The starting design was a nanobody, a single antibody domain of 126 residues, directed at a bacterial IS110 family transposase, or possibly just one domain of it. It had no well-defined position on the target: where it sat could not be predicted with confidence.

Target sequence: MKFYIKQHKYYCSIDLHTRSMYVCILDSKSQVKFHKNIKTSPDALMKAIKPYLDDLVVAHVLPALGSRFL

Starting nanobody: QVQLQESGGGLVAAGGSLRLSCAASGNISSGTVLGWYRQAPGKERELVASIDSDGDTNYADSVKGRFTISRDNAKNTVYLAMASLKPEDTAVYYCAAIRVRLSGLGGGSFDRYYYWGQGTQVTVSS

The two are predicted to dock like this:
Amino acid sequence: MKFYIKQHKYYCSIDLHTRSMYVCILDSKSQVKFHKNIKTSPDALMKAIKPYLDDLVVAHVLPALGSRFL
Amino acid sequence: QVQLQESGGGLVAAGGSLRLSCAASGNISSGTVLGWYRQAPGKERELVASIDSDGDTNYADSVKGRFTISRDNAKNTVYLAMASLKPEDTAVYYCAAIRVRLSGLGGGSFDRYYYWGQGTQVTVSS
Repeated sequence: MKFYIKQHKYYCSIDLHTRSMYVCILDSKSQVKFHKNIKTSPDALMKAIKPYLDDLVVAHVLPALGSRFL
Repeated sequence: QVQLQESGGGLVAAGGSLRLSCAASGNISSGTVLGWYRQAPGKERELVASIDSDGDTNYADSVKGRFTISRDNAKNTVYLAMASLKPEDTAVYYCAAIRVRLSGLGGGSFDRYYYWGQGTQVTVSS
């Protein structure tokens, strides 16, 4: 089993819903850099992560309840 | 998709100035960030400057106050004005277009897509 041990400057998690997503960005010391519910769109996501594009990894993308009630 | 062509690199004395240009062709969506990366020998490629469709910019700390990114939407061209150049700025400079895709299918996924130019060499002599 290989595992990835490189540390990154920024870690992003996304709680994805149909119309909105909760985006959290932490630095390597677990300090919060971004923590906001934003519109589900590529444009909104890019605006949120753009300051951190140098060394950001998306650790989690979690789909939630959005599609269950259609 | 997106094609990128850099120009303007060369040899310049320390303290000098250069302007890099990157002509972009193809479909450039409103969510696309345009930018400049550089890679010096023996180092990782690093972001130098970026600009989005609204004109919002970001800079690496090492170039703040010396470099300016700008965009001419009519020519679909992004520029990097470099002033007060130092030997440490010596690198291959790459134009980049950056997009993201987000999908909830299959438990969620996030993709970043980079489109790269061929690069242009900037050499700063002391």

Every structure and every effect on binding below is a computed estimate, presumably a sensible one, and none was measured. Residues are numbered sequentially along each chain, without an antibody numbering scheme. Each step made replacements in the binder and was compared with the baseline, the best design up to that point.

## Step 1: T57Q

With T57Q, the binder was predicted to hold the target about as tightly as before. This replacement in CDR2 traded a short, branched polar side chain for a longer amide. Neither version had a reliable placement, so there were no contacts to compare. The starting design remained the baseline.

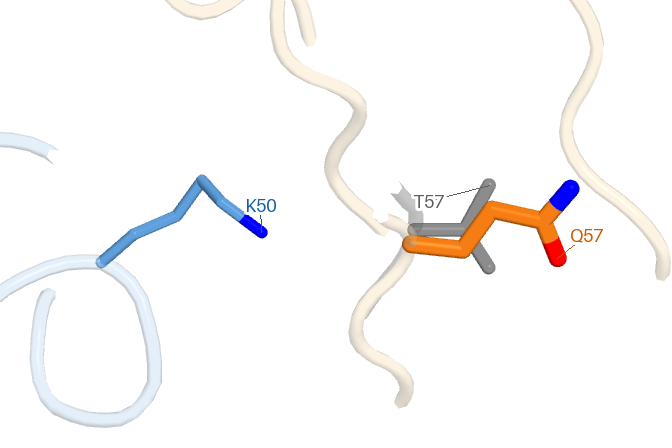
T57Q near the target's K50, with the old side chain in gray, the new one in orange and target residues in blue. Here and below, any dashes link polar atoms that lie close in one sampled model; the text follows the consensus of the predictions, so the two can differ.

## Step 2: R99S

Once R99S was introduced, predicted binding stayed much the same. CDR3 gave up a long, positively charged side chain for a small hydroxyl-bearing one, but the binder's position was still unresolved, leaving the role of this residue open. R99 was retained.

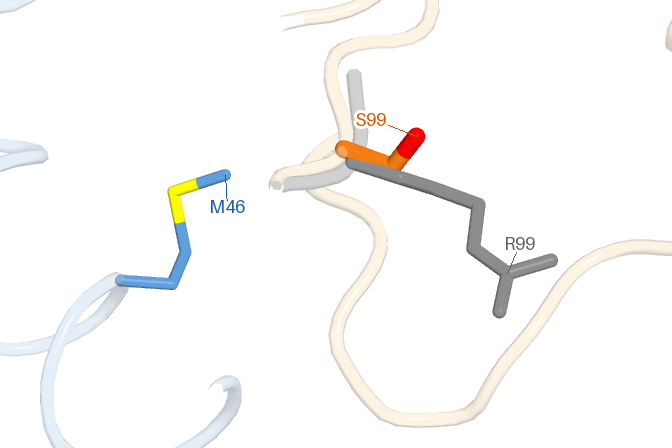
R99S, shown with the target's M46.

## Step 3: L102Y

For predicted binding, L102Y was beneficial. The binder now had a credible pose, in which the new CDR3 tyrosine only grazed the target's L16 and P42. So little contact did not account for the gain; an effect on the shape of the loop was one possibility. This variant became the baseline.

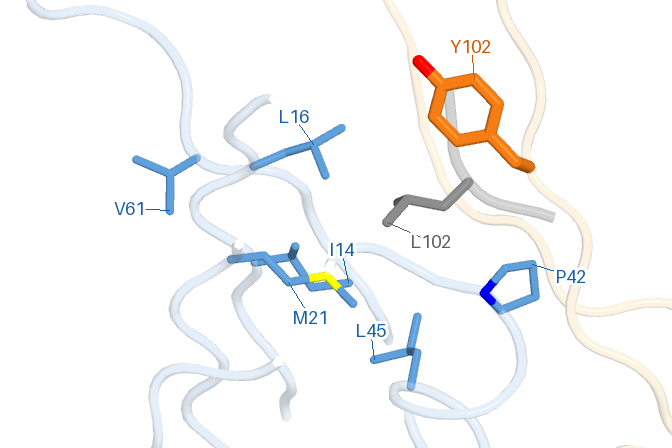
L102Y among the target's I14, L16, M21, P42, L45 and V61.

## Step 4: V33F

With V33F, the modelled binder gripped the target less tightly. In the baseline, V33 of CDR1 rested against the target's M46 and L53, a hydrophobic pairing. Phenylalanine kept the nonpolar character but added a large ring, and the pose became uncertain. The ring may have needed more room than the site offered. V33 stayed.

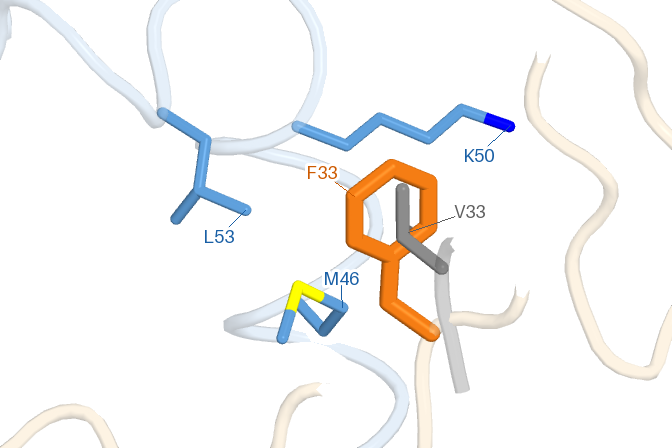
V33F beside the target's M46, K50 and L53.

## Step 5: V33Y/V100F

Once V33Y/V100F was in place, the binder was expected to bind far more loosely. V33 had lain against the target's M46 and L53, and V100 in CDR3 against P42, L45 and M46 of the target's helix. With aromatic rings at both positions, no dependable placement remained. Crowding around M46 was plausible, though the loss could not be divided between the replacements. Both were dropped.

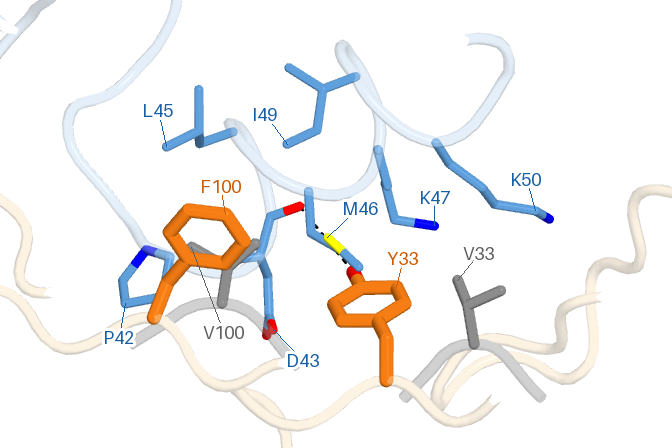
V33Y/V100F, shown with the target's P42, D43, L45, M46, K47, I49 and K50.

## Step 6: V33N/R112K

For computed binding, V33N/R112K was strongly detrimental. Asparagine put a polar amide where V33 had met nonpolar side chains. In CDR3, R112 had lain along the target's I49 and L56 and hydrogen-bonded to the backbone of L56; lysine preserved the charge but had less reach and fewer hydrogen-bond donors. Either change could have unsettled the pose, which was no longer defined. The baseline stood.

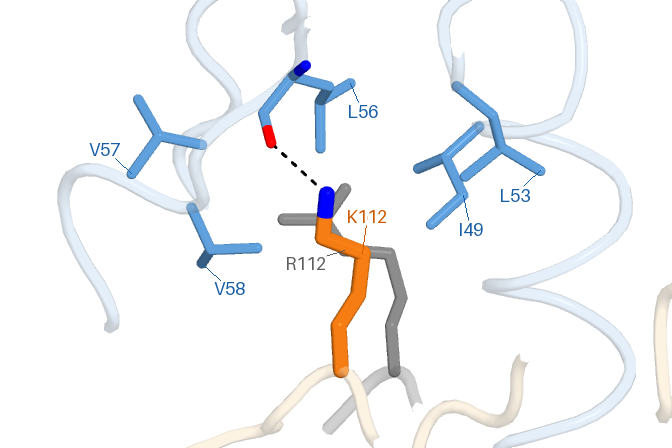
R112K near the target's I49, L53, L56, V57 and V58.

## Step 7: V33I

With V33I, predicted binding was much weaker. Isoleucine is just one carbon larger than valine, yet the packing on the target's M46 and L53 gave way to an uncertain placement. This suggested little tolerance for growth at position 33, although size alone did not explain why isoleucine fared worse than phenylalanine. Valine was kept.

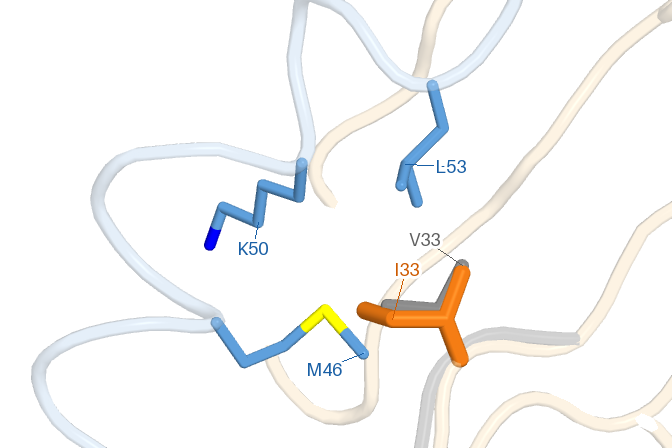
V33I laid onto the earlier design's pose, with the target's M46, K50 and L53.

## Step 8: D52S

Once D52S was made, the modelled hold on the target loosened greatly. The binder's D52, in CDR2, had packed against the target's K50 and formed a salt bridge with it. Serine, short and uncharged, could not replace that ion pair, and the variant had no trustworthy pose. The negative charge probably helped to locate CDR2 on the helix, and D52 was retained.

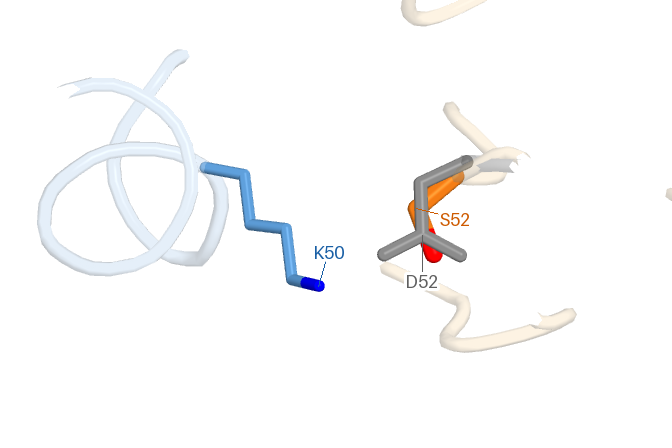
D52S laid onto the earlier design's pose, with the target's K50.

## Step 9: F110I

For predicted binding, F110I was very harmful. F110 in CDR3 had nestled among the target's L16, M21, T40, S41, P42 and L45, while its backbone hydrogen-bonded to the target's H60. With isoleucine, the binder could not be placed reliably. Since both residues are hydrophobic, the size and flat shape of the ring seemed to be what mattered. F110 stayed.

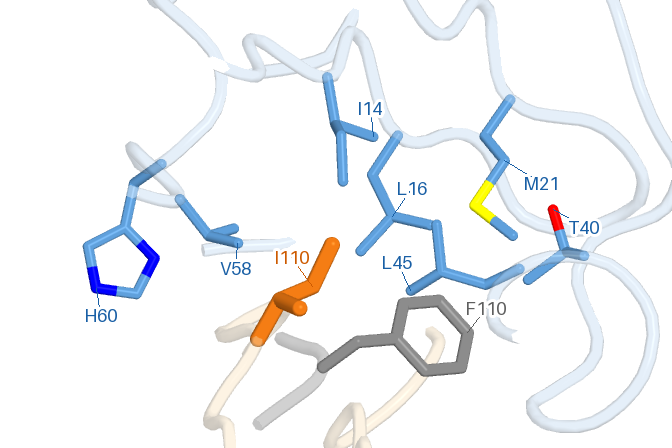
F110I among the target's I14, L16, M21, T40, L45, V58 and H60.

## Step 10: V100W

With V100W, the binder was computed to bind far less tightly. The compact valine had fitted against the target's P42, L45 and M46, whereas tryptophan left the pose unresolved. A side chain lying close to a helix may have little space to expand, a reading that also fitted the earlier variant containing V100F. The replacement was discarded.

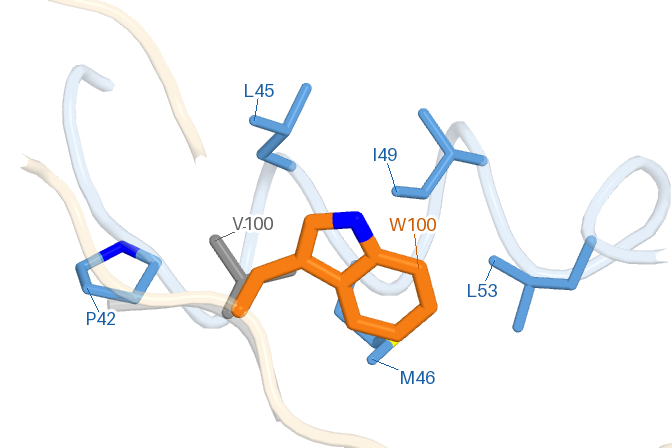
V100W laid onto the earlier design's pose, with the target's P42, L45, M46, I49 and L53.

## Step 11: Y102N

Once Y102N was introduced, the binder was expected to bind roughly as before. Tyrosine had brushed the target's L16 and P42, and asparagine brushed only P42. That a small amide served about as well implied that the gain in step 3 had not depended on the aromatic ring. The baseline kept Y102.

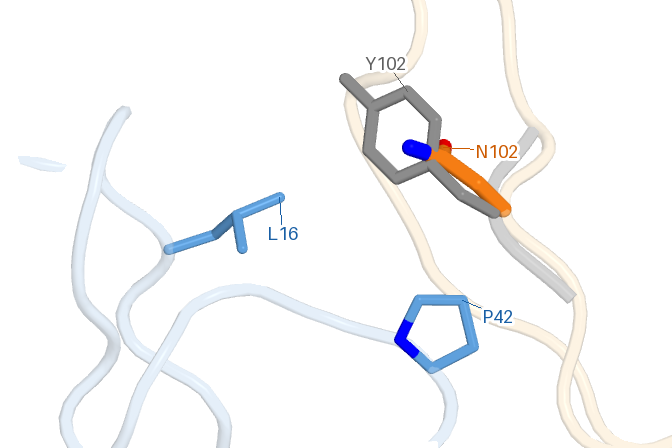
Y102N near the target's L16 and P42.

## Step 12: N58D

For modelled binding, N58D was favorable. In CDR2, N58 had rested on the target's P51; aspartate, similar in shape but negatively charged, formed a salt bridge with the target's K50.

The neighboring contacts rearranged. The binder's D52 moved its salt bridge from the target's K50 to K47, the binder's S50 gained a hydrogen bond to K50, and V33 exchanged contact with the target's L53 for K50. Giving each lysine an acidic partner was a likely source of the gain. The new baseline carried N58D and L102Y.

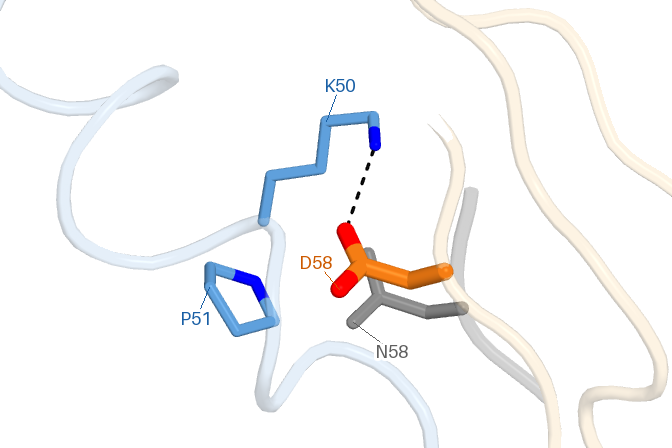
N58D beside the target's K50 and P51.

## Step 13: V100W on the N58D baseline

With V100W, now tested alongside D58, predicted binding fell sharply. Valine had still been lying against the target's P42, L45 and M46, and tryptophan again left no reliable pose. The added charge pairing in CDR2 apparently could not compensate for so much bulk in CDR3. V100 remained.

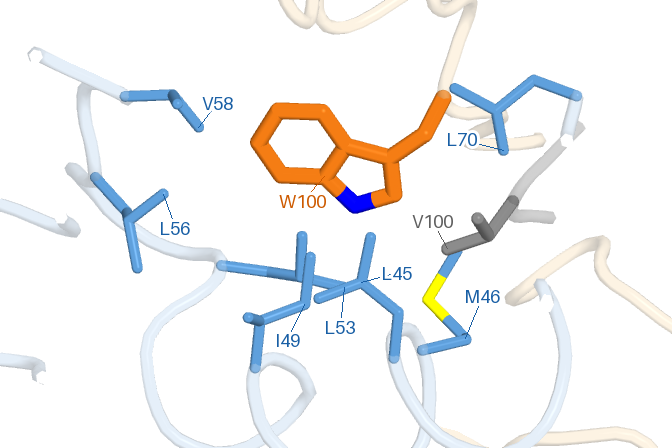
V100W among the target's L45, M46, I49, L53, L56, V58 and L70.

## Step 14: V33A/Y102P

Once V33A/Y102P was in place, the binder was predicted to bind more tightly. V33 had touched the target's M46 and K50, and alanine kept only M46. Where Y102 had skimmed the target's L16 and P42, proline settled against L16, M21, S41, P42 and L45.

The pose shifted. The backbone of the binder's G31 gained a hydrogen bond to the target's D43, and the binder's D56 gained a salt bridge to K47. The binder's S50 now packed on the target's K50 instead of hydrogen-bonding to it, while the binder's V100 and S109 lost their packing on P42 and H60, respectively.

Alanine may have eased the approach to the helix, and proline may have stiffened CDR3 while filling a largely nonpolar patch. Neither was tested alone, so the credit belonged to the pair. Both joined N58D in the baseline.

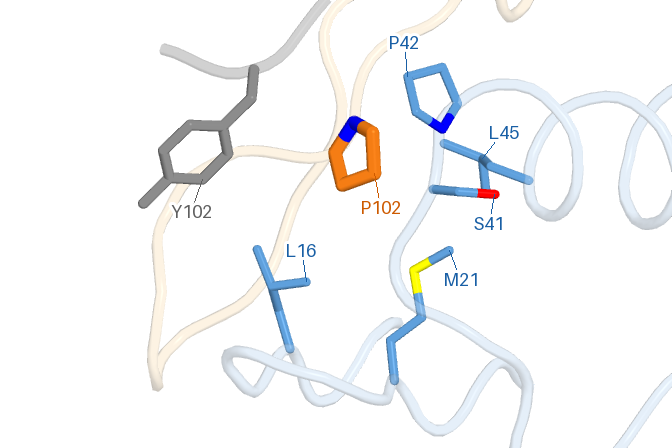
Y102P with the old binder laid onto the new pose, among the target's L16, M21, S41, P42 and L45.

## Step 15: S109G/R112L

For expected binding, S109G/R112L was detrimental. S109 in CDR3 had lightly touched the target's I14, V58 and H60, whereas glycine just reached L16. Leucine at 112 packed on the target's I49, L56 and V58, but gave up arginine's hydrogen bond to the L56 backbone.

The binder moved, gaining contacts with the target's L53 and D54 through its own Y37, L47 and I98. Meanwhile V100 lost the target's I49, and P102 lost L16 and M21. The missing hydrogen bond or a more flexible loop could have been responsible; the new packing evidently did not compensate. Neither replacement was kept.

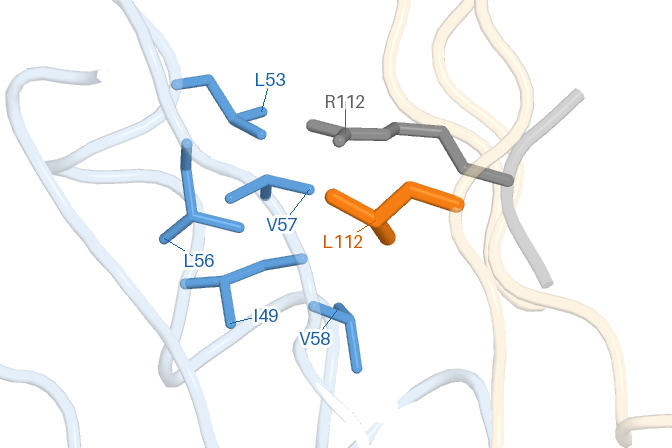
R112L beside the target's I49, L53, L56, V57 and V58.

## Step 16: S50G/T57I

With S50G/T57I, the binder's computed grip was far weaker. In CDR2, S50 had packed against the target's K50, and T57 had made only glancing contact with it. Glycine removed one side chain and isoleucine made the other nonpolar, after which the placement was uncertain. The surroundings of the lysine may have been disturbed, but neither replacement could be singled out. The baseline was unchanged.

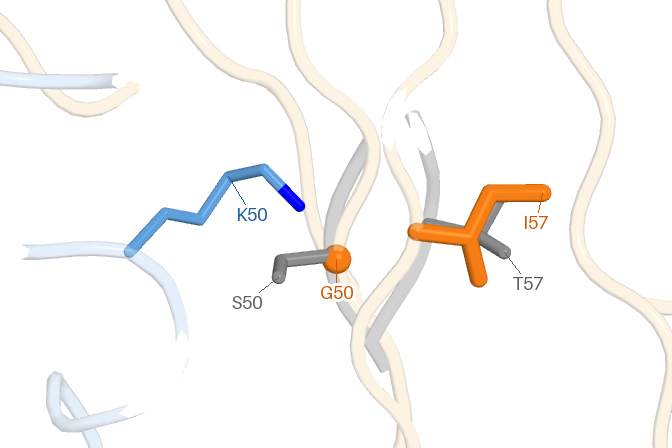
S50G/T57I laid onto the earlier design's pose, with the target's K50.

## Step 17: D56W

Once D56W was made, the binder was expected to bind much more loosely. Its D56, in CDR2, had formed a salt bridge with the target's K47 and a backbone hydrogen bond to K50. Tryptophan removed the charge and put a bulky ring beside these lysines, and no dependable pose was found. Both effects may have contributed. D56 was retained.

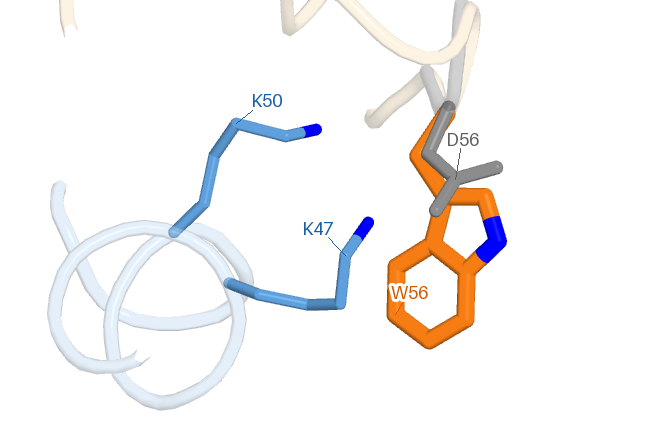
D56W laid onto the earlier design's pose, with the target's K47 and K50.

## The final design and its interface

The best design came from step 14 and differed from the start by V33A/N58D/L102P. Its predicted binding was far better than the starting design's, although the modelled interface was only moderately certain.

Final nanobody: QVQLQESGGGLVAAGGSLRLSCAASGNISSGTALGWYRQAPGKERELVASIDSDGDTDYADSVKGRFTISRDNAKNTVYLAMASLKPEDTAVYYCAAIRVRPSGLGGGSFDRYYYWGQGTQVTVSS

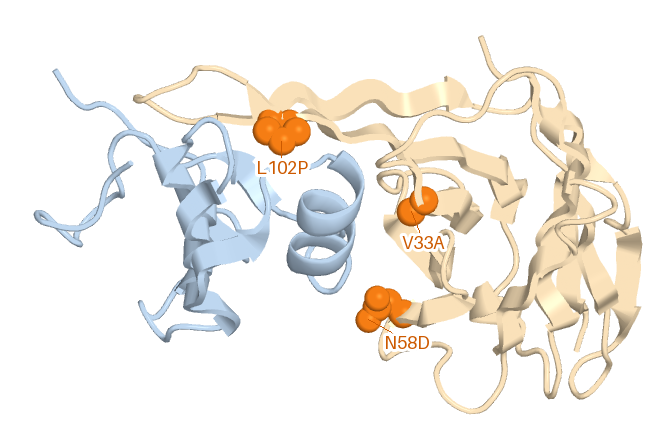
The whole final complex, with the target in pale blue, the binder in pale orange and the side chains that differ from the start as orange spheres.

The predictions favored acidic side chains in CDR2, facing the lysines of the target's helix. The binder's D52, D54 and D56 paired with K47, and its D58 with K50, against which the binder's S50 also packed. Nearby, the binder's framework residue L47 rested on the target's L53 and D54.

Against the nonpolar face of that helix, around the target's M46, they favored compact side chains: alanine or valine at binder position 33 and valine at 100, accompanied by I98. Farther along CDR3, the best design used P102 on the target's L16, M21, P42 and L45, and L105 on L16 and H17. The ring of F110 now lay among the target's C12, I14, L45, I49, L56 and V58. Hydrogen bonds from the binder's R112 and G106 to the target's backbone at L56 and L16, and from the G31 backbone to the target's D43, completed the interface.

The predictions argued against enlarging binder positions 33 or 100, removing the charge at 52 or 56, or exchanging the ring at 110 for a smaller branched chain. More tentatively, since they were only replaced in pairs, they favored keeping S50 and R112.